The surface that the nanobody covered on its target, a DUF1659 domain-containing protein from Lactobacillales, took in one face of a helix, a neighbouring strand and the loop between them. The helix displayed leucine, isoleucine and phenylalanine among a few polar residues, while the strand and loop offered backbone and side-chain groups capable of hydrogen bonding.

Target: MDEAKKLHAETSERKVKYDVALDDGKTKTYTLSKINVNLSYEDMDFLVRKIAKLQDVGEVTAIYEVQMNMIH

Starting nanobody: QLQLVESGGGLVQPGGSLRLSCEASGFTSDKYIMYWYRQAPGKQRELVAFIYSDGSIEYADSVKGRFTISRDNAKNTVYLQMNSLRPEDTAIYYCAKILPGREDSEEYWGKGTPVTVSS

The two are predicted to dock like this:
């Protein structure tokens, strides 16, 4: 190779997990798989809360991001 | 199997109008959240407009009064009517859906349709 290749990371998959408070005081965790890798956190928060409302699953108490990054 | 195909993008002058279409196949679109988002070069993707399974509609503040989302169940298609277009609306527009599940929901999206607003 005539020149060393620089490595970089590219997000290949993004999941969001969200916790919901149940009526009995317990917490249940839901997953949104294959979320668009380029959404802002503000738009992600909005989307997750709308999904939870339509699912009628309760109040969202926490939102987590999980990423897979491909190094190449 | 599951597909979303966006169309209707193009080049338009400021103040003009375009109608985007999102044709769904492999599922019945009226049972899901269907939405549009857009991405301009160098920017994060922005949520634009939603139509929910119960028929309710929401818009981003930046497009309220100018854009209208609608659904034609006979054609399994969601539309975005874009009026009073501005250069700031230049972006690739993507249609997306959330497939419902009890504990695991998935987002699906198409390849996008480009819109350029320029004089």

All structures here were computed, as was every verdict on whether a replacement strengthened, weakened or maintained binding; nothing was measured. Each variant was made from the current lead, the best nanobody up to that point, and compared with it. The starting design itself could not be placed on the target with confidence.

E107→W, in the binder's CDR3, ranked about level with the start. The tryptophan lay against target loop residues N36 and L39, but this packing brought no clear advantage, and the replacement was not kept.

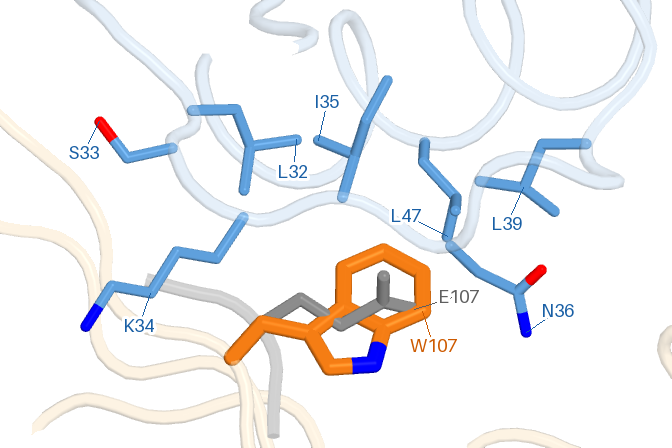
E107→W is shown by target L32 to N36, L39 and L47, with the old side chain gray, the new one orange and target residues blue. Only one of the repeated predictions is pictured each time, with dashes for its possible hydrogen bonds; the text follows the consensus of the predictions, so the two can differ.

With S105→R, also in CDR3, predicted affinity decreased. Neither the serine nor the arginine version had a reliable position on the target, so no contact could account for the drop.

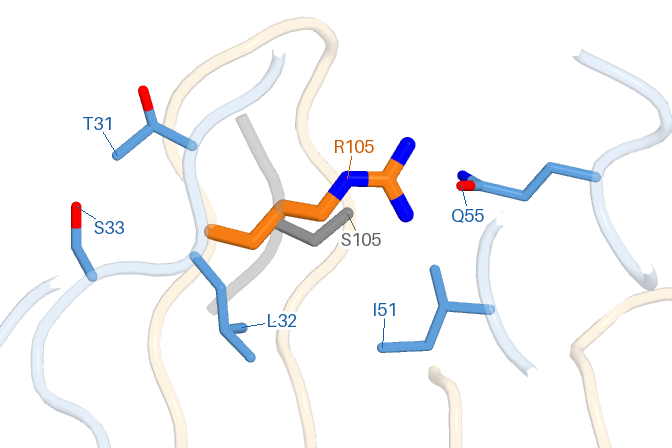
S105→R is shown near target T31, L32, S33, I51 and Q55.

D104→I ranked higher and became the current lead. The nanobody now took up a defined position, although the new CDR3 isoleucine only grazed T31 and S33 on the target strand. So light a contact did not explain the gain; the short aspartate may simply have suited this part of the loop poorly.

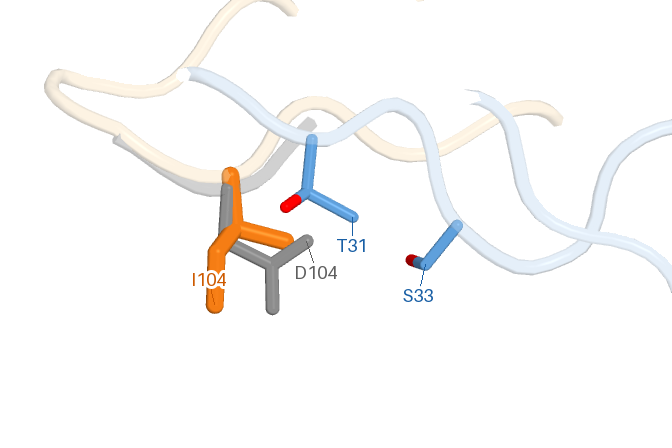
D104→I is shown beside target T31 and S33.

E107→K was expected to be a much weaker binder than the new lead. The backbone of binder E107 had been hydrogen-bonded to that of target S33, and with lysine the complex became uncertain. Lysine has the same backbone groups, so the side chain was the likely cause, perhaps because it brought positive charge near target K34.

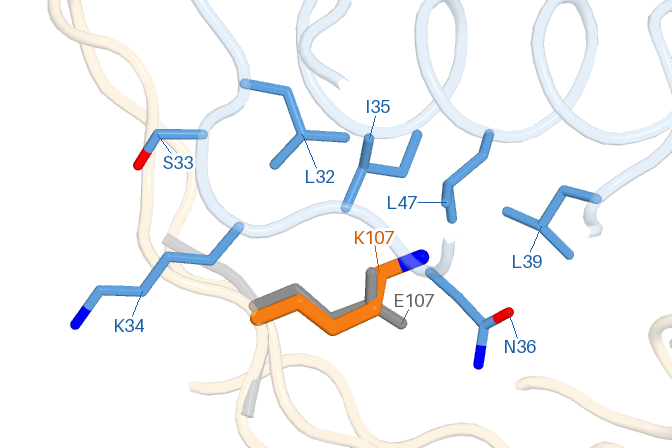
E107→K is laid onto the earlier design's pose, near target L32 to N36, L39 and L47.

F50→Y + E106→W + E107→F ranked lower. In the lead, F50 of CDR2 rested on target helix residues F46 and L47, while CDR3 E106 skimmed target L32, S33 and K34 and E107 paired with the strand. Adding a hydroxyl at a hydrophobic contact and two rings along the strand left no dependable binding geometry, and any of these changes could have been responsible.

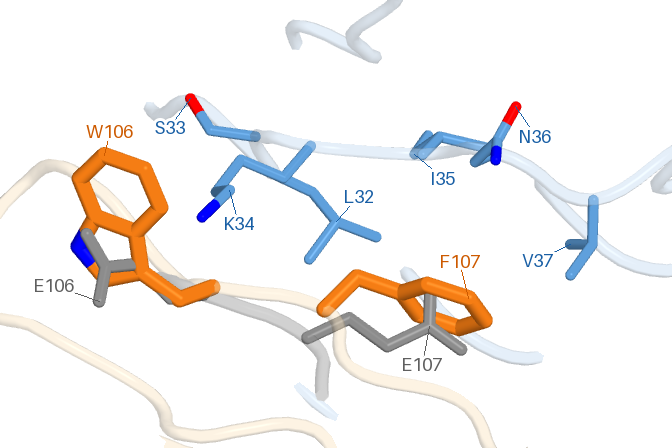
E107→F and E106→W are shown along target L32 to V37.

Predicted affinity also decreased with Y52→T + G101→S + R102→M. Y52 of CDR2 had lain against target K50. In CDR3, the G101 backbone had hydrogen-bonded to target Q55, and R102 had brushed target Y30 and Q55. The variant could not be placed reliably, and the effect of losing the ring could not be separated from that of altering CDR3.

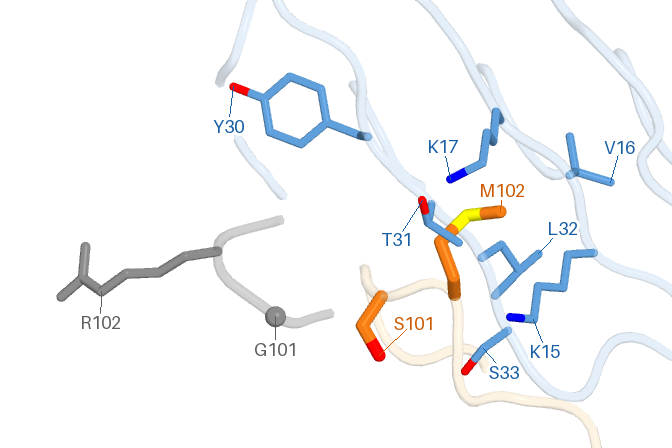
R102→M and G101→S are overlaid on the earlier design's pose, with target K15 to K17 and Y30 to S33.

Y108→D ranked far lower. This CDR3 tyrosine had made only glancing contact with target K34, too little to explain why the aspartate variant lost its defined position. The ring may have supported the conformation of CDR3, or another acid may have been unwelcome beside binder E106 and E107.

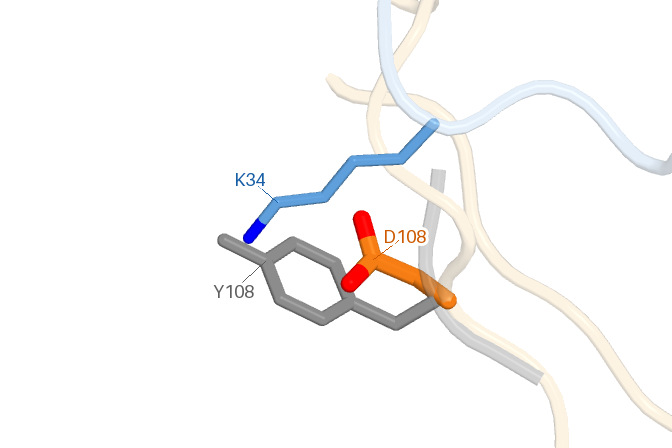
Y108→D is laid onto the earlier design's pose beside target K34.

I98→N, near the base of CDR3, brought a large decrease in predicted affinity. The isoleucine had nestled against L47 and I51 of the target helix, whereas asparagine gave no convincing complex. Burying an amide against these hydrocarbon side chains would probably have cost its hydrogen bonds to water without replacing them.

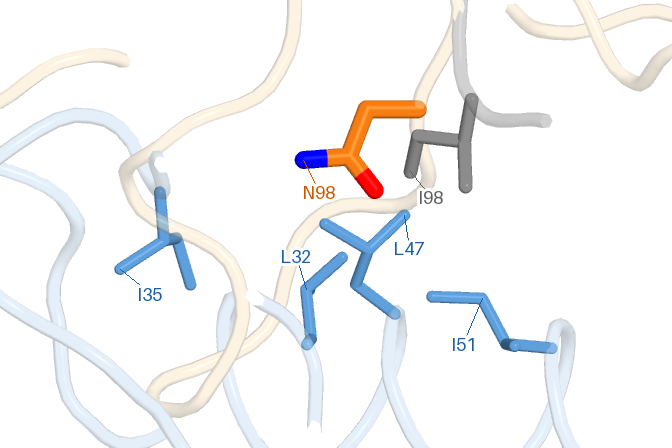
I98→N is superimposed on the earlier design's pose among target L32, I35, L47 and I51.

I33→F, in CDR1, left predicted affinity about the same. Isoleucine had contacted target K50, I51 and L54; phenylalanine kept K50 and I51 but exchanged L54 for L47. Elsewhere, the backbone bond between binder E107 and target S33 was lost. The helix apparently accommodated a larger hydrophobic group without net benefit, and the lead retained isoleucine.

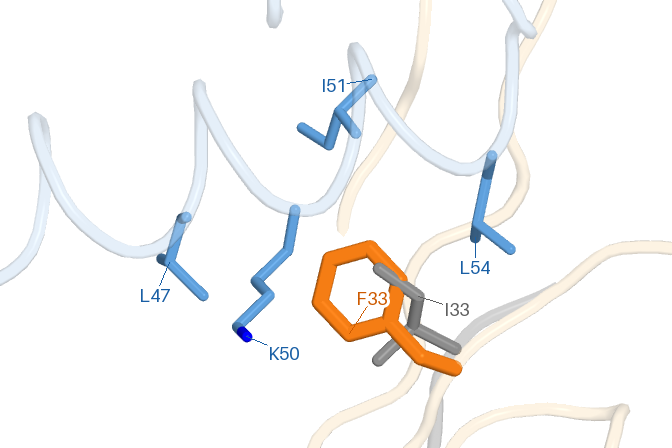
I33→F is shown against target L47, K50, I51 and L54.

S105→Y was expected to be a weaker binder. In the current lead, S105 paired its backbone with those of target T31 and S33, sat against target L32 and hydrogen-bonded to target Q55. With tyrosine, no arrangement could be trusted. A small polar side chain seemed to fit between strand and helix, which would also accord with the earlier result for arginine.

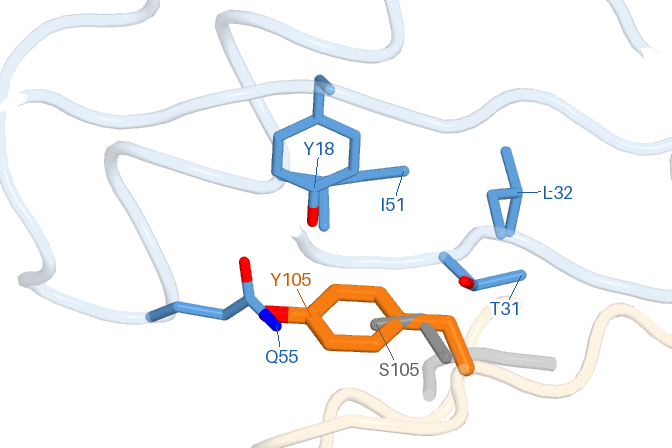
S105→Y is laid onto the earlier design's pose near target Y18, T31, L32, I51 and Q55.

I33→E + F50→L + P100→M ranked far below the lead. All the original residues had leaned on the target helix: binder I33 on K50, I51 and L54, binder F50 on F46 and L47, and binder P100 on L54. The variant had no settled position. A carboxylate facing the hydrophobic patch was a plausible cause, though it was not tested alone.

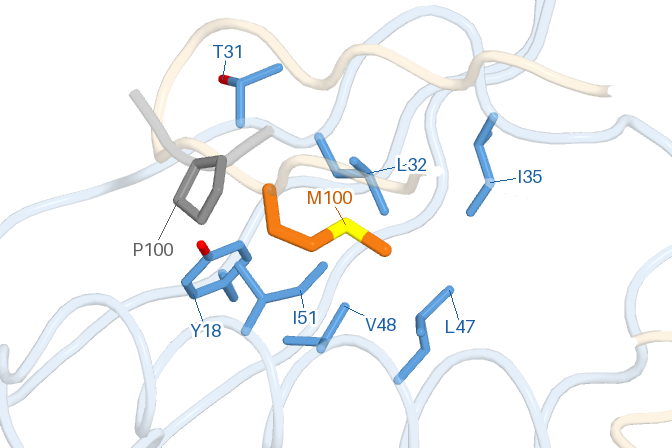
P100→M is overlaid on the earlier design's pose, with target Y18, T31, L32, I35, L47, V48 and I51.

For Y35→L + I98→F + P100→L, the ranking was essentially unchanged. In CDR1, Y35 had touched target L47, but leucine found no consistent partner. In CDR3, F98 kept target L47 and I51 and added I35, while L100 kept target L54 and added I51. Framework Y37 also met target L39. Gains and losses may have cancelled on a patch that tolerated several hydrophobic shapes, and none of these replacements was carried forward.

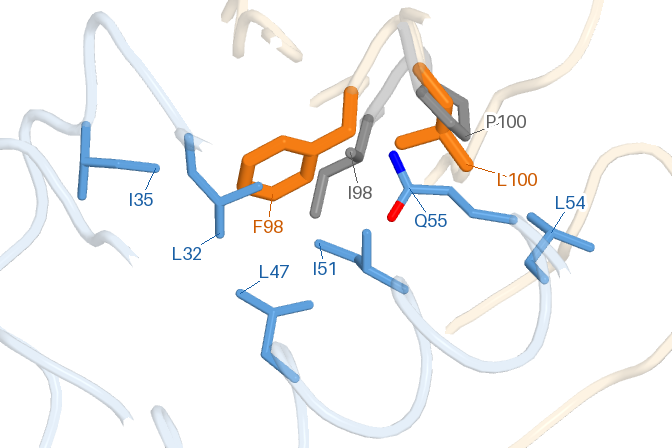
I98→F and P100→L are shown with target L32, I35, L47, I51, L54 and Q55.

Predicted affinity fell sharply with I33→N + I98→L + E107→R. The lead's isoleucines had covered the target helix and its E107 had bonded to the strand, but the variant's placement was uncertain. A polar group at 33 and a positive charge at 107 both echoed earlier losses, although neither could be singled out here.

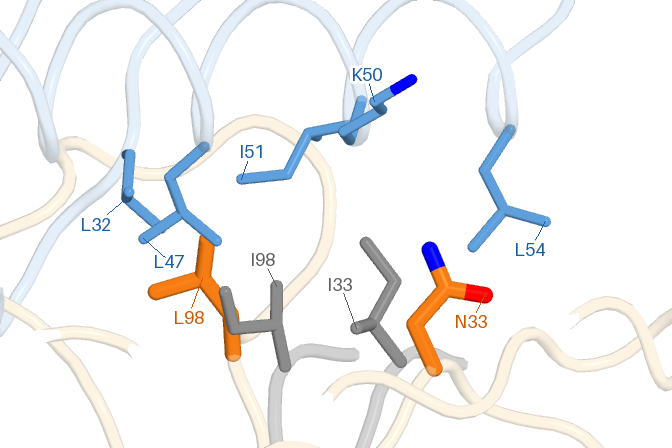
I98→L and I33→N are laid onto the earlier design's pose near target L32, L47, K50, I51 and L54.

Y52→T, this time alone, ranked lower. The tyrosine had rested along target K50, and threonine left the complex poorly defined. The small, branched side chain presumably gave up that packing without supplying anything in return.

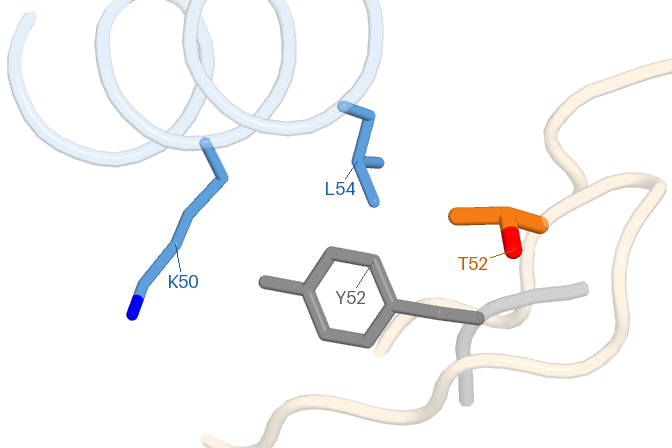
Y52→T is shown beside target K50 and L54.

Y108→R was expected to bind more weakly. The tyrosine's faint contact with target K34 again gave way to an unresolved complex. Since both charges had now ranked lower at this position, loss of the aromatic ring was the simpler inference, though the contacts did not reveal its role.

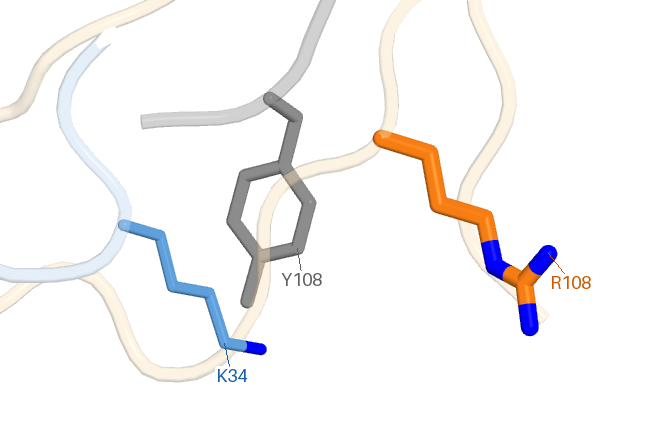
Y108→R is superimposed on the earlier design's pose next to target K34.

P100→V + G101→P + I104→E produced a large increase in predicted affinity and became the current lead. Where P100 had contacted target L54, valine lay against I51 and Q55. P101 only brushed target Q55, to which the glycine backbone had been hydrogen-bonded. E104 turned the isoleucine's marginal contact into packing on target T31 and S33, with a hydrogen bond to S33.

Moving the proline may have reshaped CDR3, and glutamate may have reached the hydroxyl-bearing strand more easily than the original aspartate. No single replacement could be credited, but negative charge at 104 was evidently acceptable.

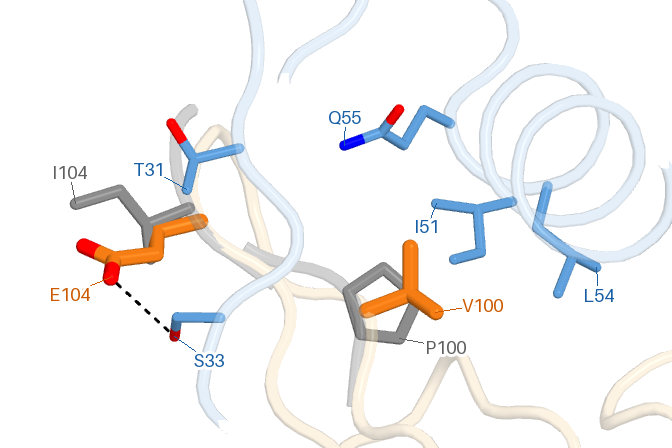
P100→V and I104→E are shown with target T31, S33, I51, L54 and Q55.

Y52→D ranked higher still and was carried forward. Aspartate sat against target L54, whereas tyrosine had lain on K50. Farther away, framework Y37 gained packing on target N36, and framework Q44 bonded to the backbone of target N38 and touched S40. Unlike threonine, tried in the previous lead, aspartate offered a charge complementary to nearby target K50, but it formed no salt bridge in the model. The gain may instead have come from a small shift of the whole nanobody.

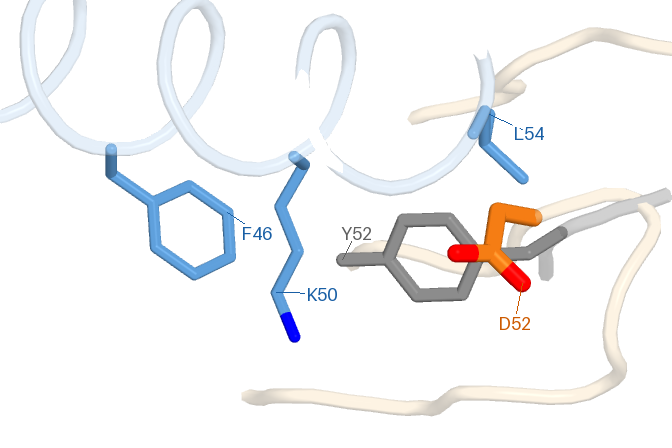
Y52→D is shown near target F46, K50 and L54.

Y32→K + S53→F + E107→W was expected to be a far weaker binder. In CDR1, K32 lost the tyrosine's slight touch on target L54, while F53 in CDR2 engaged that leucine more fully than serine had. Binder E107 had bonded to the backbones of target S33 and N36 and lain against I35; tryptophan instead contacted target L32, V37, L39 and L47. Framework R45 gained target V37, but Y37 lost its hold on target N36, and Q44 its bond to target N38.

The new packing seemed a poor exchange for those hydrogen bonds. Tryptophan had been neutral in the starting design, which perhaps had no such network to lose, although the accompanying replacements could also have contributed.

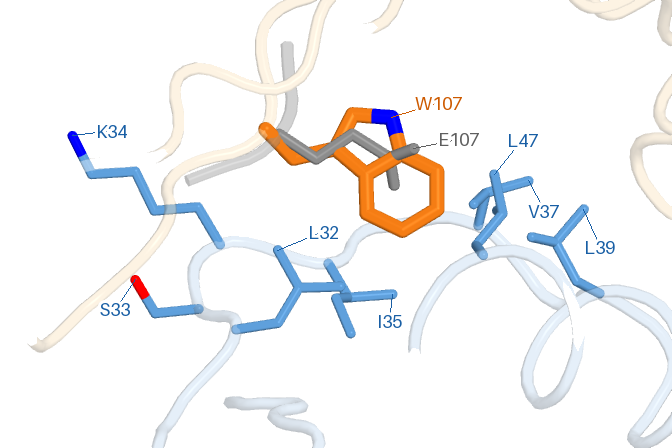
E107→W is shown among target L32 to I35, V37, L39 and L47.

The best design overall differed from the start by Y52→D + P100→V + G101→P + D104→E. It ranked far higher than the start, and its interface was predicted with moderate confidence.

Final nanobody: QLQLVESGGGLVQPGGSLRLSCEASGFTSDKYIMYWYRQAPGKQRELVAFIDSDGSIEYADSVKGRFTISRDNAKNTVYLQMNSLRPEDTAIYYCAKILVPREESEEYWGKGTPVTVSS

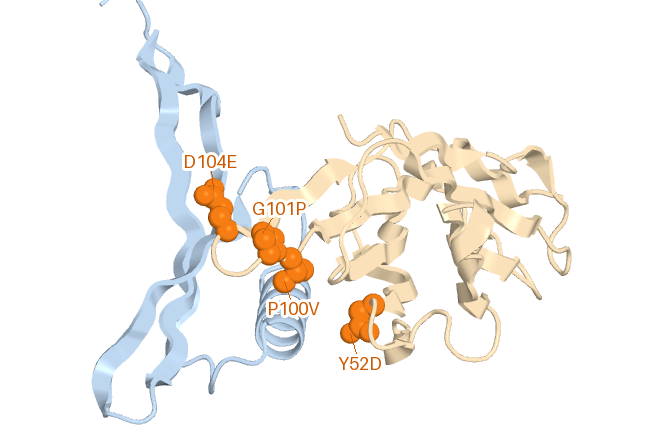
The whole final complex is shown with the target pale blue, the binder pale orange and the side chains that differ from the start as orange spheres.

Taken together, the predictions favored a hydrophobic cover for target F46, L47, I51 and L54, supplied by binder I33, Y35, L47, F50, I98 and V100. Larger hydrophobic residues at 33 and 98 were tolerated without gain, whereas every variant with a polar residue at either position ranked far lower. Polar groups suited the rim, where binder S56 hydrogen-bonded to target K50, binder E58 formed a salt bridge with it, and aspartate was preferred at 52.

Along the target strand, the favored CDR3 paired its backbone with T31 and S33 through binder E103, S105 and E107, with E103 also forming a salt bridge to target K28. It kept a small serine at 105 and a tyrosine at 108, and carried V100, P101 and E104 as a set, with the backbones of P101 and R102 bonding to target Q55. Binder E107 and framework Y37, Q44 and R45 held the target loop from N36 to S40 through hydrogen bonds and packing. The predictions argued against bulk at 105, positive charge at 107, either charge at 108, and trading the hydrogen bonds to that loop for more hydrophobic contact.